User: How does a small helical binder grip a surface where greasy side chains lie among charged ones? The target is small ribosomal subunit protein bS6 from Alphaproteobacteria.

Target: MPLYEHVLIARQDLSNAQAESLVEHFGTVLSDNGGTLVDSEYWGVKTMAYKIKKNRKGHYAMMRTDAPAPAVQEMERLMRLHDDVMRVMTIKVDAHEDGPSVQMQKRDERRERR

Starting 73-residue minibinder: SEDEEGLTPVEREFYRYLLEDGLDAARGLPEDKRRRFKREMKRKFREILLRPDGSLADLVQASEEFAEIIKSQ

The two are predicted to dock like this:
């Protein structure tokens, strides 16, 4: 099946846990439509561009998926309708990398290891 | 535009969003520096998006690196 990466940007006023739960929710939507959430990452709150206002932020999360195009299209449709989702971006990829993305290296600065 | 050739509509939207973030960060720079950063950012984002192994994590990382370079000016 085709492989995709997605970036989801969620409302700033969510907690970190709520933003992570949103990713799990859409992973379930994908699996219900015949796809698989292979991996996901939570990148934290980042500042977004805004043409009129400069101080907009959002929760960024990434999903690595293995799914037929109709399953991705349905997930994206539901993401765009969701009140907490501000933006969603998708690219098709030839392969998923194993392990954490470069964005998770920056997240380590804020998180203490156990 | 020619910068967006070969990109899907969704990829073009993400490309434009990240470019807009970088250009907003450069707002206080002289016009010639802003034009140079815009050109370099466009080239980098397009290069990542058109590679078989390009990822959205790389795009966001590149955007953040440009923002840090701009802040160091």
């Amino acid at each position: 099946m085709p492989l995709y990466e997605h970036v989801l940007i969620a409302r700033q006023d969510l907690s970190n846990a709520q933003a992570e739960s949103l990713v799990e929710h859409f992973g379930t939507v994908l699996s219900d439509n015949g796809g698989t959430l292979v991996d996901s990452e939570y990148w934290g709150v980042k500042t977004m561009a805004y043409k009129i206002k400069k101080n907009r932020k959002g929760h960024y999360a990434m999903m690595r998926t293995d799914a037929p195009a109709p399953a991705v299209q349905e997930m994206e449709r539901l993401m765009r309708l969701h009140d907490d989702v501000m933006r969603v971006m998708t690219i098709k990829v030839d392969a998923h990398e194993d392990g954490p993305s470069v964005q998770m290296q920056k997240r380590d600065e804020r998180r203490e290891r156990r | 535009s020619e910068d967006e050739e070969g990109l899907t509509p969704v990829e073009r939207e993400f490309y434009r969003y990240l470019l807009e973030d970088g250009l907003d960060a450069a707002r206080g720079l002289p016009e010639d520096k802003r034009r140079r950063f815009k050109r370099e950012m466009k080239r980098k984002f397009r290069e990542i998006l058109l590679r078989p192994d390009g990822s959205l994590a790389d795009l966001v990382q590149a955007s953040e690196e440009f923002a840090e370079i701009i802040k160091s000016q």

Advisor: It has to cover nonpolar surface without stranding charges away from water. All structures and outcomes here are computed, and none is confirmed by experiment. Each candidate is compared with the reference, the best design so far.

User: Binder loop residue Gly54 grazes target Ile91 and Val93. Would p.Gly54Lys be preferred over the starting design?

Advisor: Yes, it is predicted to bind better and becomes the reference. Lysine rests against Ile91, probably using the hydrocarbon stem that glycine lacks.

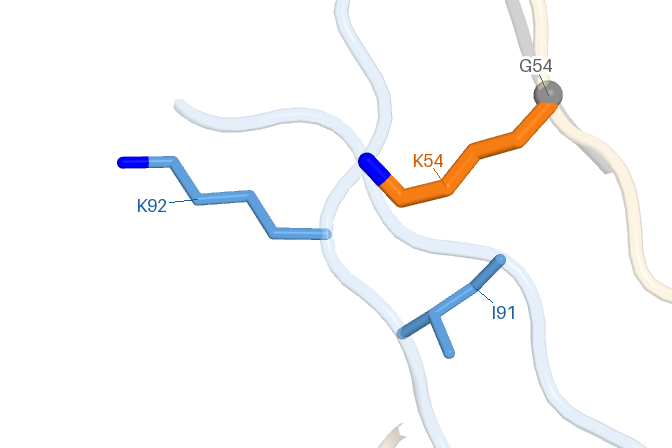
The p.Gly54Lys substitution, old residue in gray and new in orange, with target Ile91 and Lys92 in blue. The close-ups each come from a single predicted structure, whose polar contacts are dashed; the text follows the consensus of the predictions, so the two can differ.

User: In helix 1, Tyr17 contacts target Ala49 and Arg87 and hydrogen-bonds to Tyr60. Does p.Tyr17Phe weaken or strengthen binding?

Advisor: Neither; predicted binding is steady, so tyrosine stays. Phenylalanine meets target Ile9, Arg87 and Met89, suggesting the hydroxyl is dispensable.

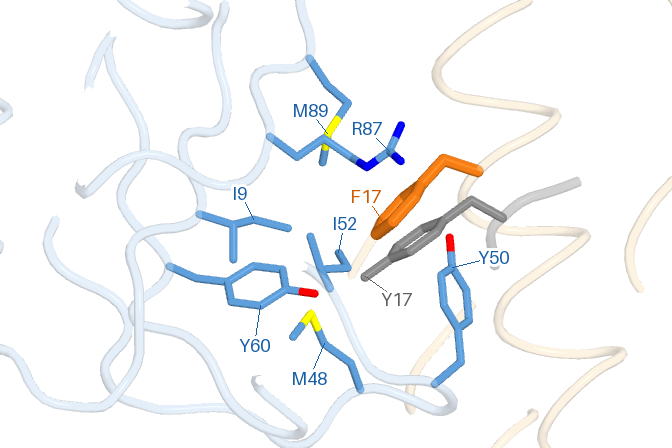
p.Tyr17Phe among target Ile9, Tyr60, Arg87 and Met89.

User: Glu64, in helix 3, forms salt bridges with target Lys46 and Lys106 and a hydrogen bond with Gln103. Claim: p.Glu64Val makes a better binder. Agree or disagree?

Advisor: Disagree; it is predicted to bind worse. Valine finds no lasting partner, and new contacts from binder Val10 and Gln61 apparently cannot replace the polar bonds.

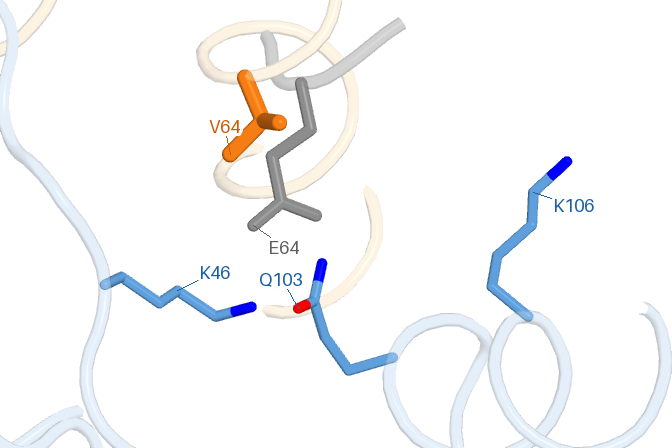
p.Glu64Val with target Lys46, Gln103 and Lys106.

User: Phe14, in helix 1, lies against target Met89. Is binding gained or reduced with p.Phe14Val?

Advisor: Gained, by a large predicted margin, making this the reference. Valine touches both Met89 and Ile91, and binder Leu56 picks up contact with Met89, although Glu64 loses its bridge to target Lys106. The smaller side chain may let the helix seat better.

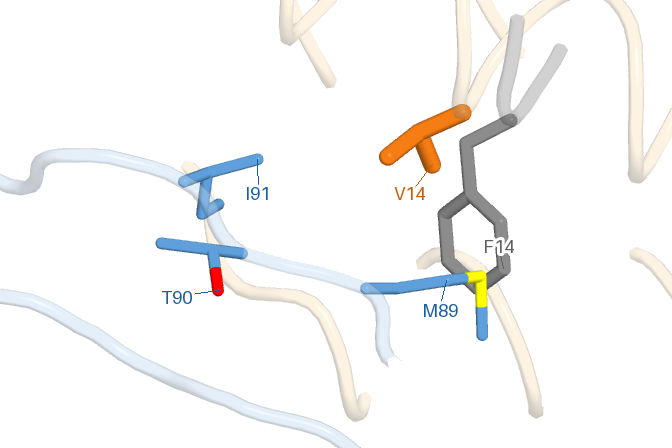
p.Phe14Val beside target Met89, Thr90 and Ile91.

User: Leu56, in helix 3, touches target Glu5, His6, Val7, Met89 and Ile91, and its backbone hydrogen-bonds to Glu5. What does p.Leu56Glu do to the strength of the complex?

Advisor: It greatly weakens the modelled complex, leaving no reliable binding geometry. Burying a carboxylate among nonpolar groups beside Glu5 is probably costly.

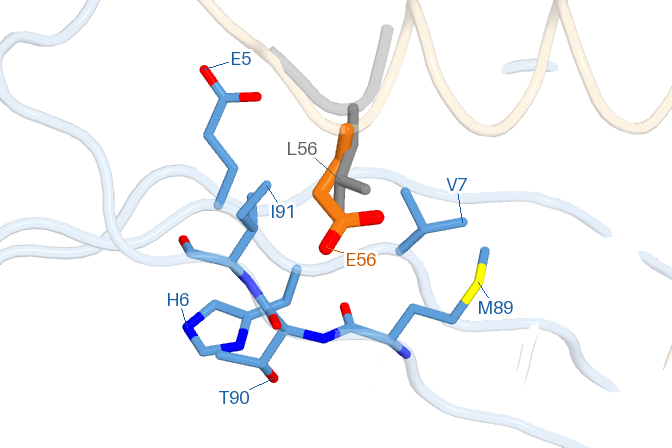
p.Leu56Glu among target Glu5, Val7, Met89 and Ile91.

User: Would p.Leu56Ala, at that same patch, be preferred over the reference?

Advisor: No; neither is predicted to bind better, so leucine stays. Alanine keeps the backbone bond and the Ile91 contact, while binder Leu59 and Val60 reach target Ile91 and Val7, and Asp24 bonds to the target's Lys51 backbone. These may offset the lost bulk.

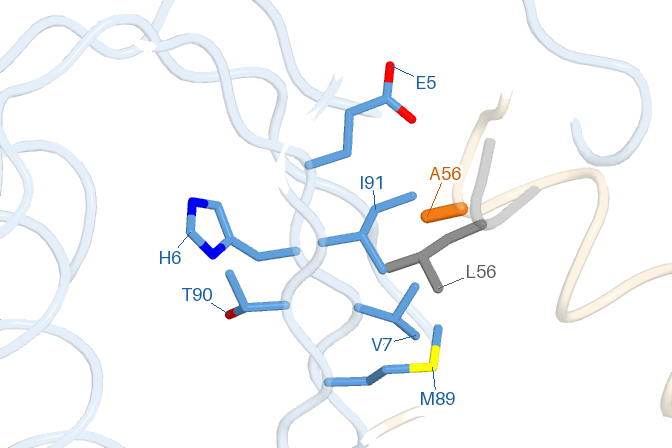
p.Leu56Ala among target Glu5, Val7, Met89 and Ile91.

User: The loop's Lys54 leans on target Ile91. Does p.Lys54Gln weaken or strengthen binding?

Advisor: It sharply weakens predicted binding, and the binder cannot be placed with confidence. Lysine's charge or longer stem may matter, though that contact hardly explains so large a drop.

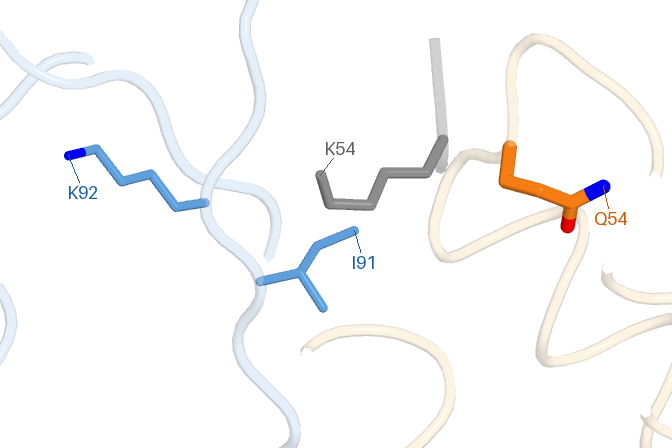
p.Lys54Gln near target Ile91 and Lys92.

User: Glu64 still pairs with target Lys46 and Gln103. Claim: the p.Glu64Lys candidate beats the reference. Agree or disagree?

Advisor: Disagree; computed binding is worse. Like valine, lysine holds no steady contact, suggesting that this positively charged region favors an acid.

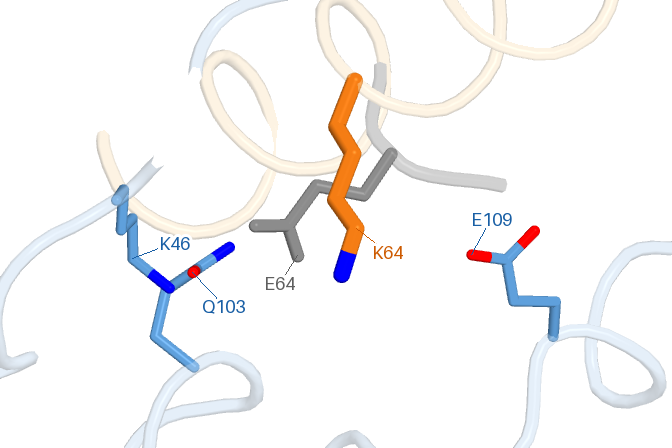
p.Glu64Lys with target Lys46, Gln103 and Glu109.

User: Tyr17 now sits against target Tyr50, Arg87 and Met89. Is binding gained or reduced with p.Tyr17Ile?

Advisor: Gained, in the prediction, and isoleucine is carried forward. It keeps the Arg87 and Met89 contacts without adding any, so perhaps something smaller than an aromatic ring fits more easily.

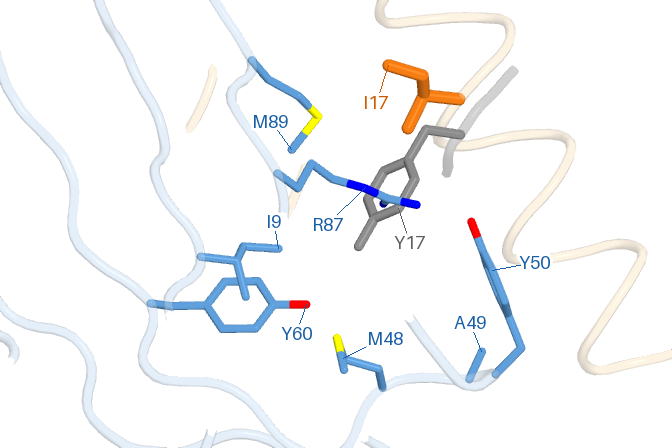
p.Tyr17Ile among target Tyr50, Arg87 and Met89.

User: In helix 1, Val10 brushes target Thr90 and Ile91, and Asp24 contacts target Tyr50. What do p.Val10Asp and p.Asp24Arg together do to the complex?

Advisor: They are predicted to strengthen it, and both join the reference. Asp10 hydrogen-bonds to the target's Lys92 backbone, and Arg24 stays on Tyr50. Binder Lys54 gains a salt bridge with target Asp94, while Glu64 loses its packing against target Lys46. The new polar bonds may explain the gain, but neither substitution can be credited alone.

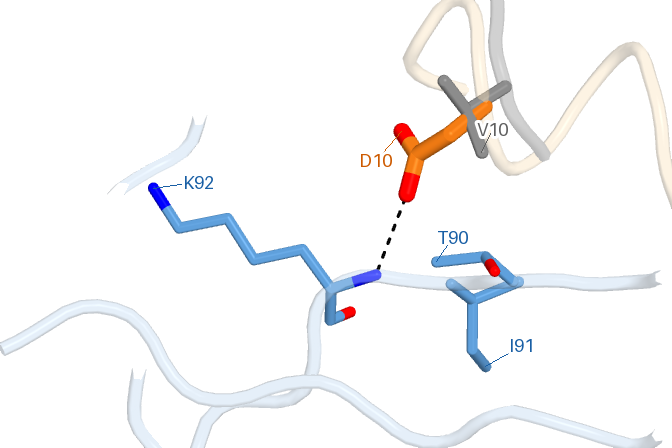
p.Val10Asp beside target Thr90, Ile91 and Lys92.

User: Lys54 engages target Ile91 and Asp94, and Glu64 engages target Lys46 and Gln103. Would p.Lys54Met with p.Glu64Lys be preferred?

Advisor: No, the reference is predicted to bind far better. Methionine keeps the Ile91 contact but cannot form a salt bridge, and Lys64 lies close to target Lys46 and Arg110. Binder Lys71 also nears target Arg56. Lost bridges and repulsion probably both contribute.

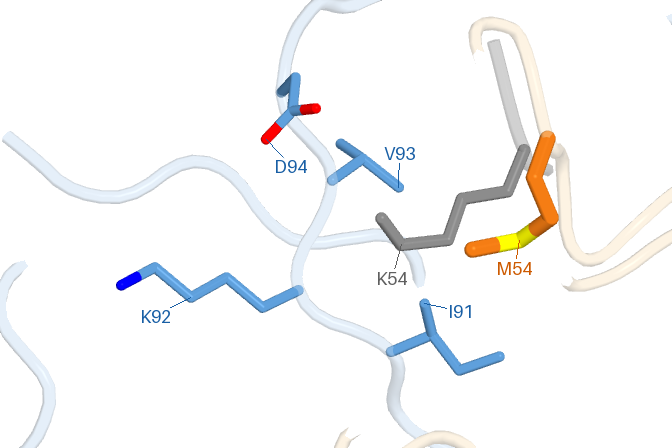
p.Lys54Met near target Ile91 and Asp94.

User: Leu49, in helix 2, only skims target Ile91. Does p.Leu49Ala weaken or strengthen binding?

Advisor: Neither; modelled binding holds and the reference stands. Alanine has no stable target contact, so this position seems peripheral.

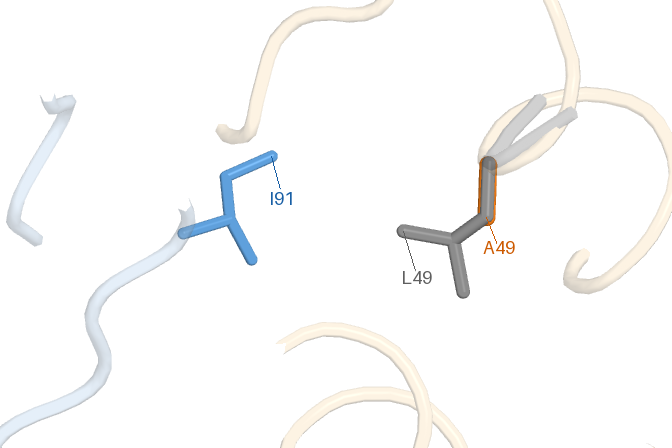
p.Leu49Ala near target Ile91.

User: Ile17 rests on target Arg87 and Met89. Claim: p.Ile17Asp improves binding. Agree or disagree?

Advisor: Disagree; the prediction is about equal, so isoleucine stays. Aspartate trades that packing for a backbone hydrogen bond with Arg87. Modest size may matter more here than greasiness.

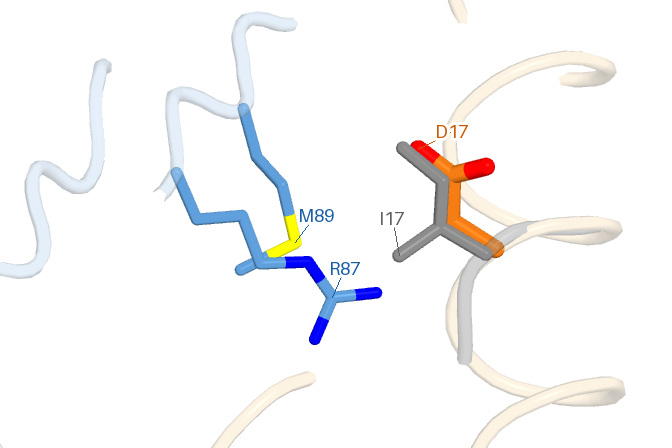
p.Ile17Asp beside target Arg87 and Met89.

User: Ile17 has those same partners, and the loop's Ser55 scarcely reaches target Glu5 and Ile91. Is binding gained or reduced with p.Ile17Glu plus p.Ser55Arg?

Advisor: Neither; predicted binding is unchanged, and the pair is not kept. Glu17 forms a salt bridge with target Arg87. Arg55 forms one with target Glu5, bonds to the Ala95 backbone and touches Glu97. Such pairings may only repay the cost of shedding water.

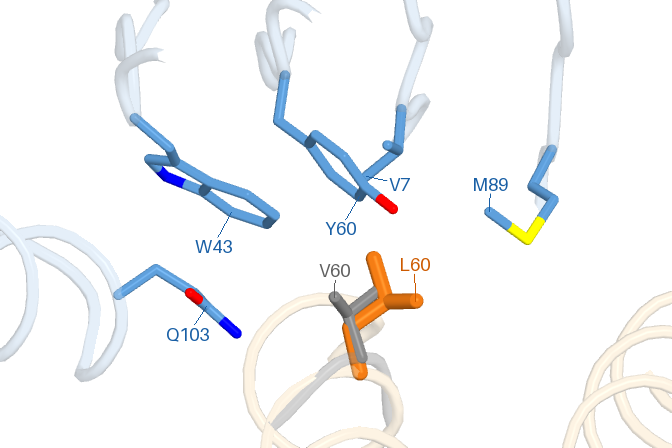
p.Val60Leu among target Val7, Trp43, Tyr60 and Met89.

User: Val60, in helix 3, contacts target Trp43 and Tyr60. What does p.Val60Leu do to the complex?

Advisor: Nothing notable in the prediction, so valine stays. Leucine meets target Val7, Trp43 and Met89, but binder Leu18 leaves Met89 and Glu64 loses its bond to target Gln103. The changes may cancel.

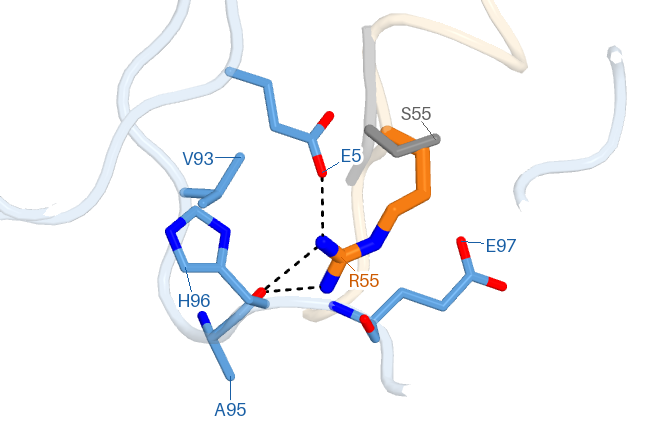
p.Ser55Arg with target Glu5, Ala95 and Glu97.

User: Glu13, in helix 1, grazes target Arg80. Would p.Glu13Asp be preferred?

Advisor: No; neither is expected to bind better, and glutamate stays. The shorter acid finds no steady partner, but there seems little to lose.

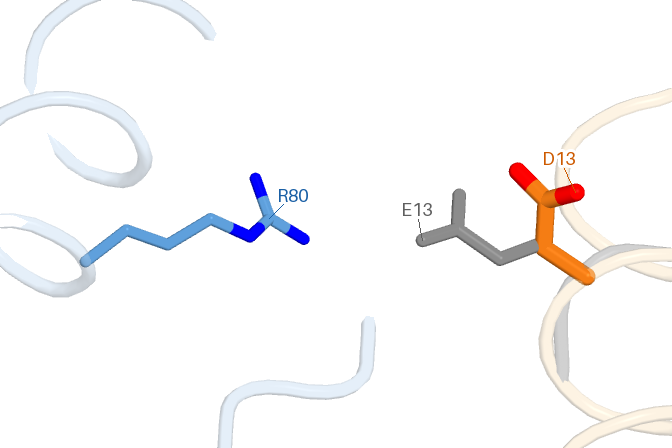
p.Glu13Asp near target Arg80.

User: The loop's Pro52 brushes target Asp94, and Leu59 in helix 3 brushes target Ile91. Do p.Pro52Val and p.Leu59Phe weaken or strengthen binding?

Advisor: Together they greatly weaken predicted binding. Val52 still skims Asp94, and Phe59 has no lasting contact. Binder Ser55 gains a bond to target Glu5, but Lys54 loses its Asp94 bridge. Either substitution might reshape the loop.

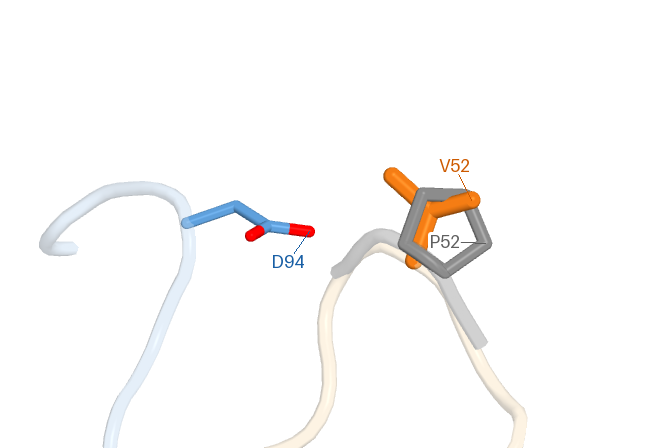
p.Pro52Val near target Asp94.

User: Arg24 lies on target Tyr50, and Ala57 in helix 3 on target Trp43. Claim: p.Arg24Ile with p.Ala57Tyr makes a better binder. Agree or disagree?

Advisor: Disagree; predicted binding is far worse. Both positions keep their partners, and Tyr57 adds contact with target Ser101 and a hydrogen bond to Glu97, yet binder Lys54 loses its bridge to target Asp94. The ring may displace the binder, though the two effects cannot be separated.

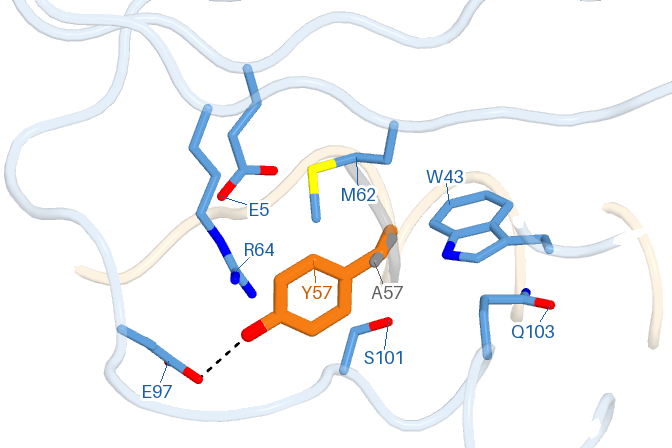
p.Ala57Tyr among target Trp43, Glu97 and Ser101.

User: Which design comes out best?

Advisor: The one carrying p.Val10Asp, p.Phe14Val, p.Tyr17Ile, p.Asp24Arg and p.Gly54Lys. It is predicted to bind far better than the start, with a confidently modelled interface.

Its sequence: SEDEEGLTPDEREVYRILLEDGLRAARGLPEDKRRRFKREMKRKFREILLRPDKSLADLVQASEEFAEIIKSQ

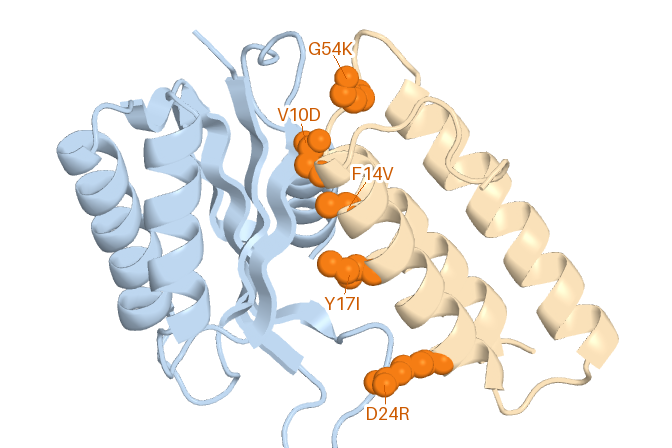
The final complex, target pale blue and binder pale orange, with side chains that differ from the start as orange spheres.

User: What does this target want from a binder?

Advisor: The predictions favor compact side chains over the target strand bearing Arg87, Met89 and Ile91: valine at binder position 14, a nonaromatic residue such as isoleucine or aspartate at 17, and leucine or alanine at 56. Binder Ala57 and valine or leucine at 60 cover target Trp43.

Around that core, they favor binder Lys54 by target Ile91 and Asp94, binder Glu64 by target Lys46 and Gln103, and binder Asp10 and Arg24 as a pair. They disfavor glutamate at 56, glutamine at 54, and valine or lysine at 64. Aromatic rings at 57 and 59 also warrant caution, though each appears only alongside another substitution.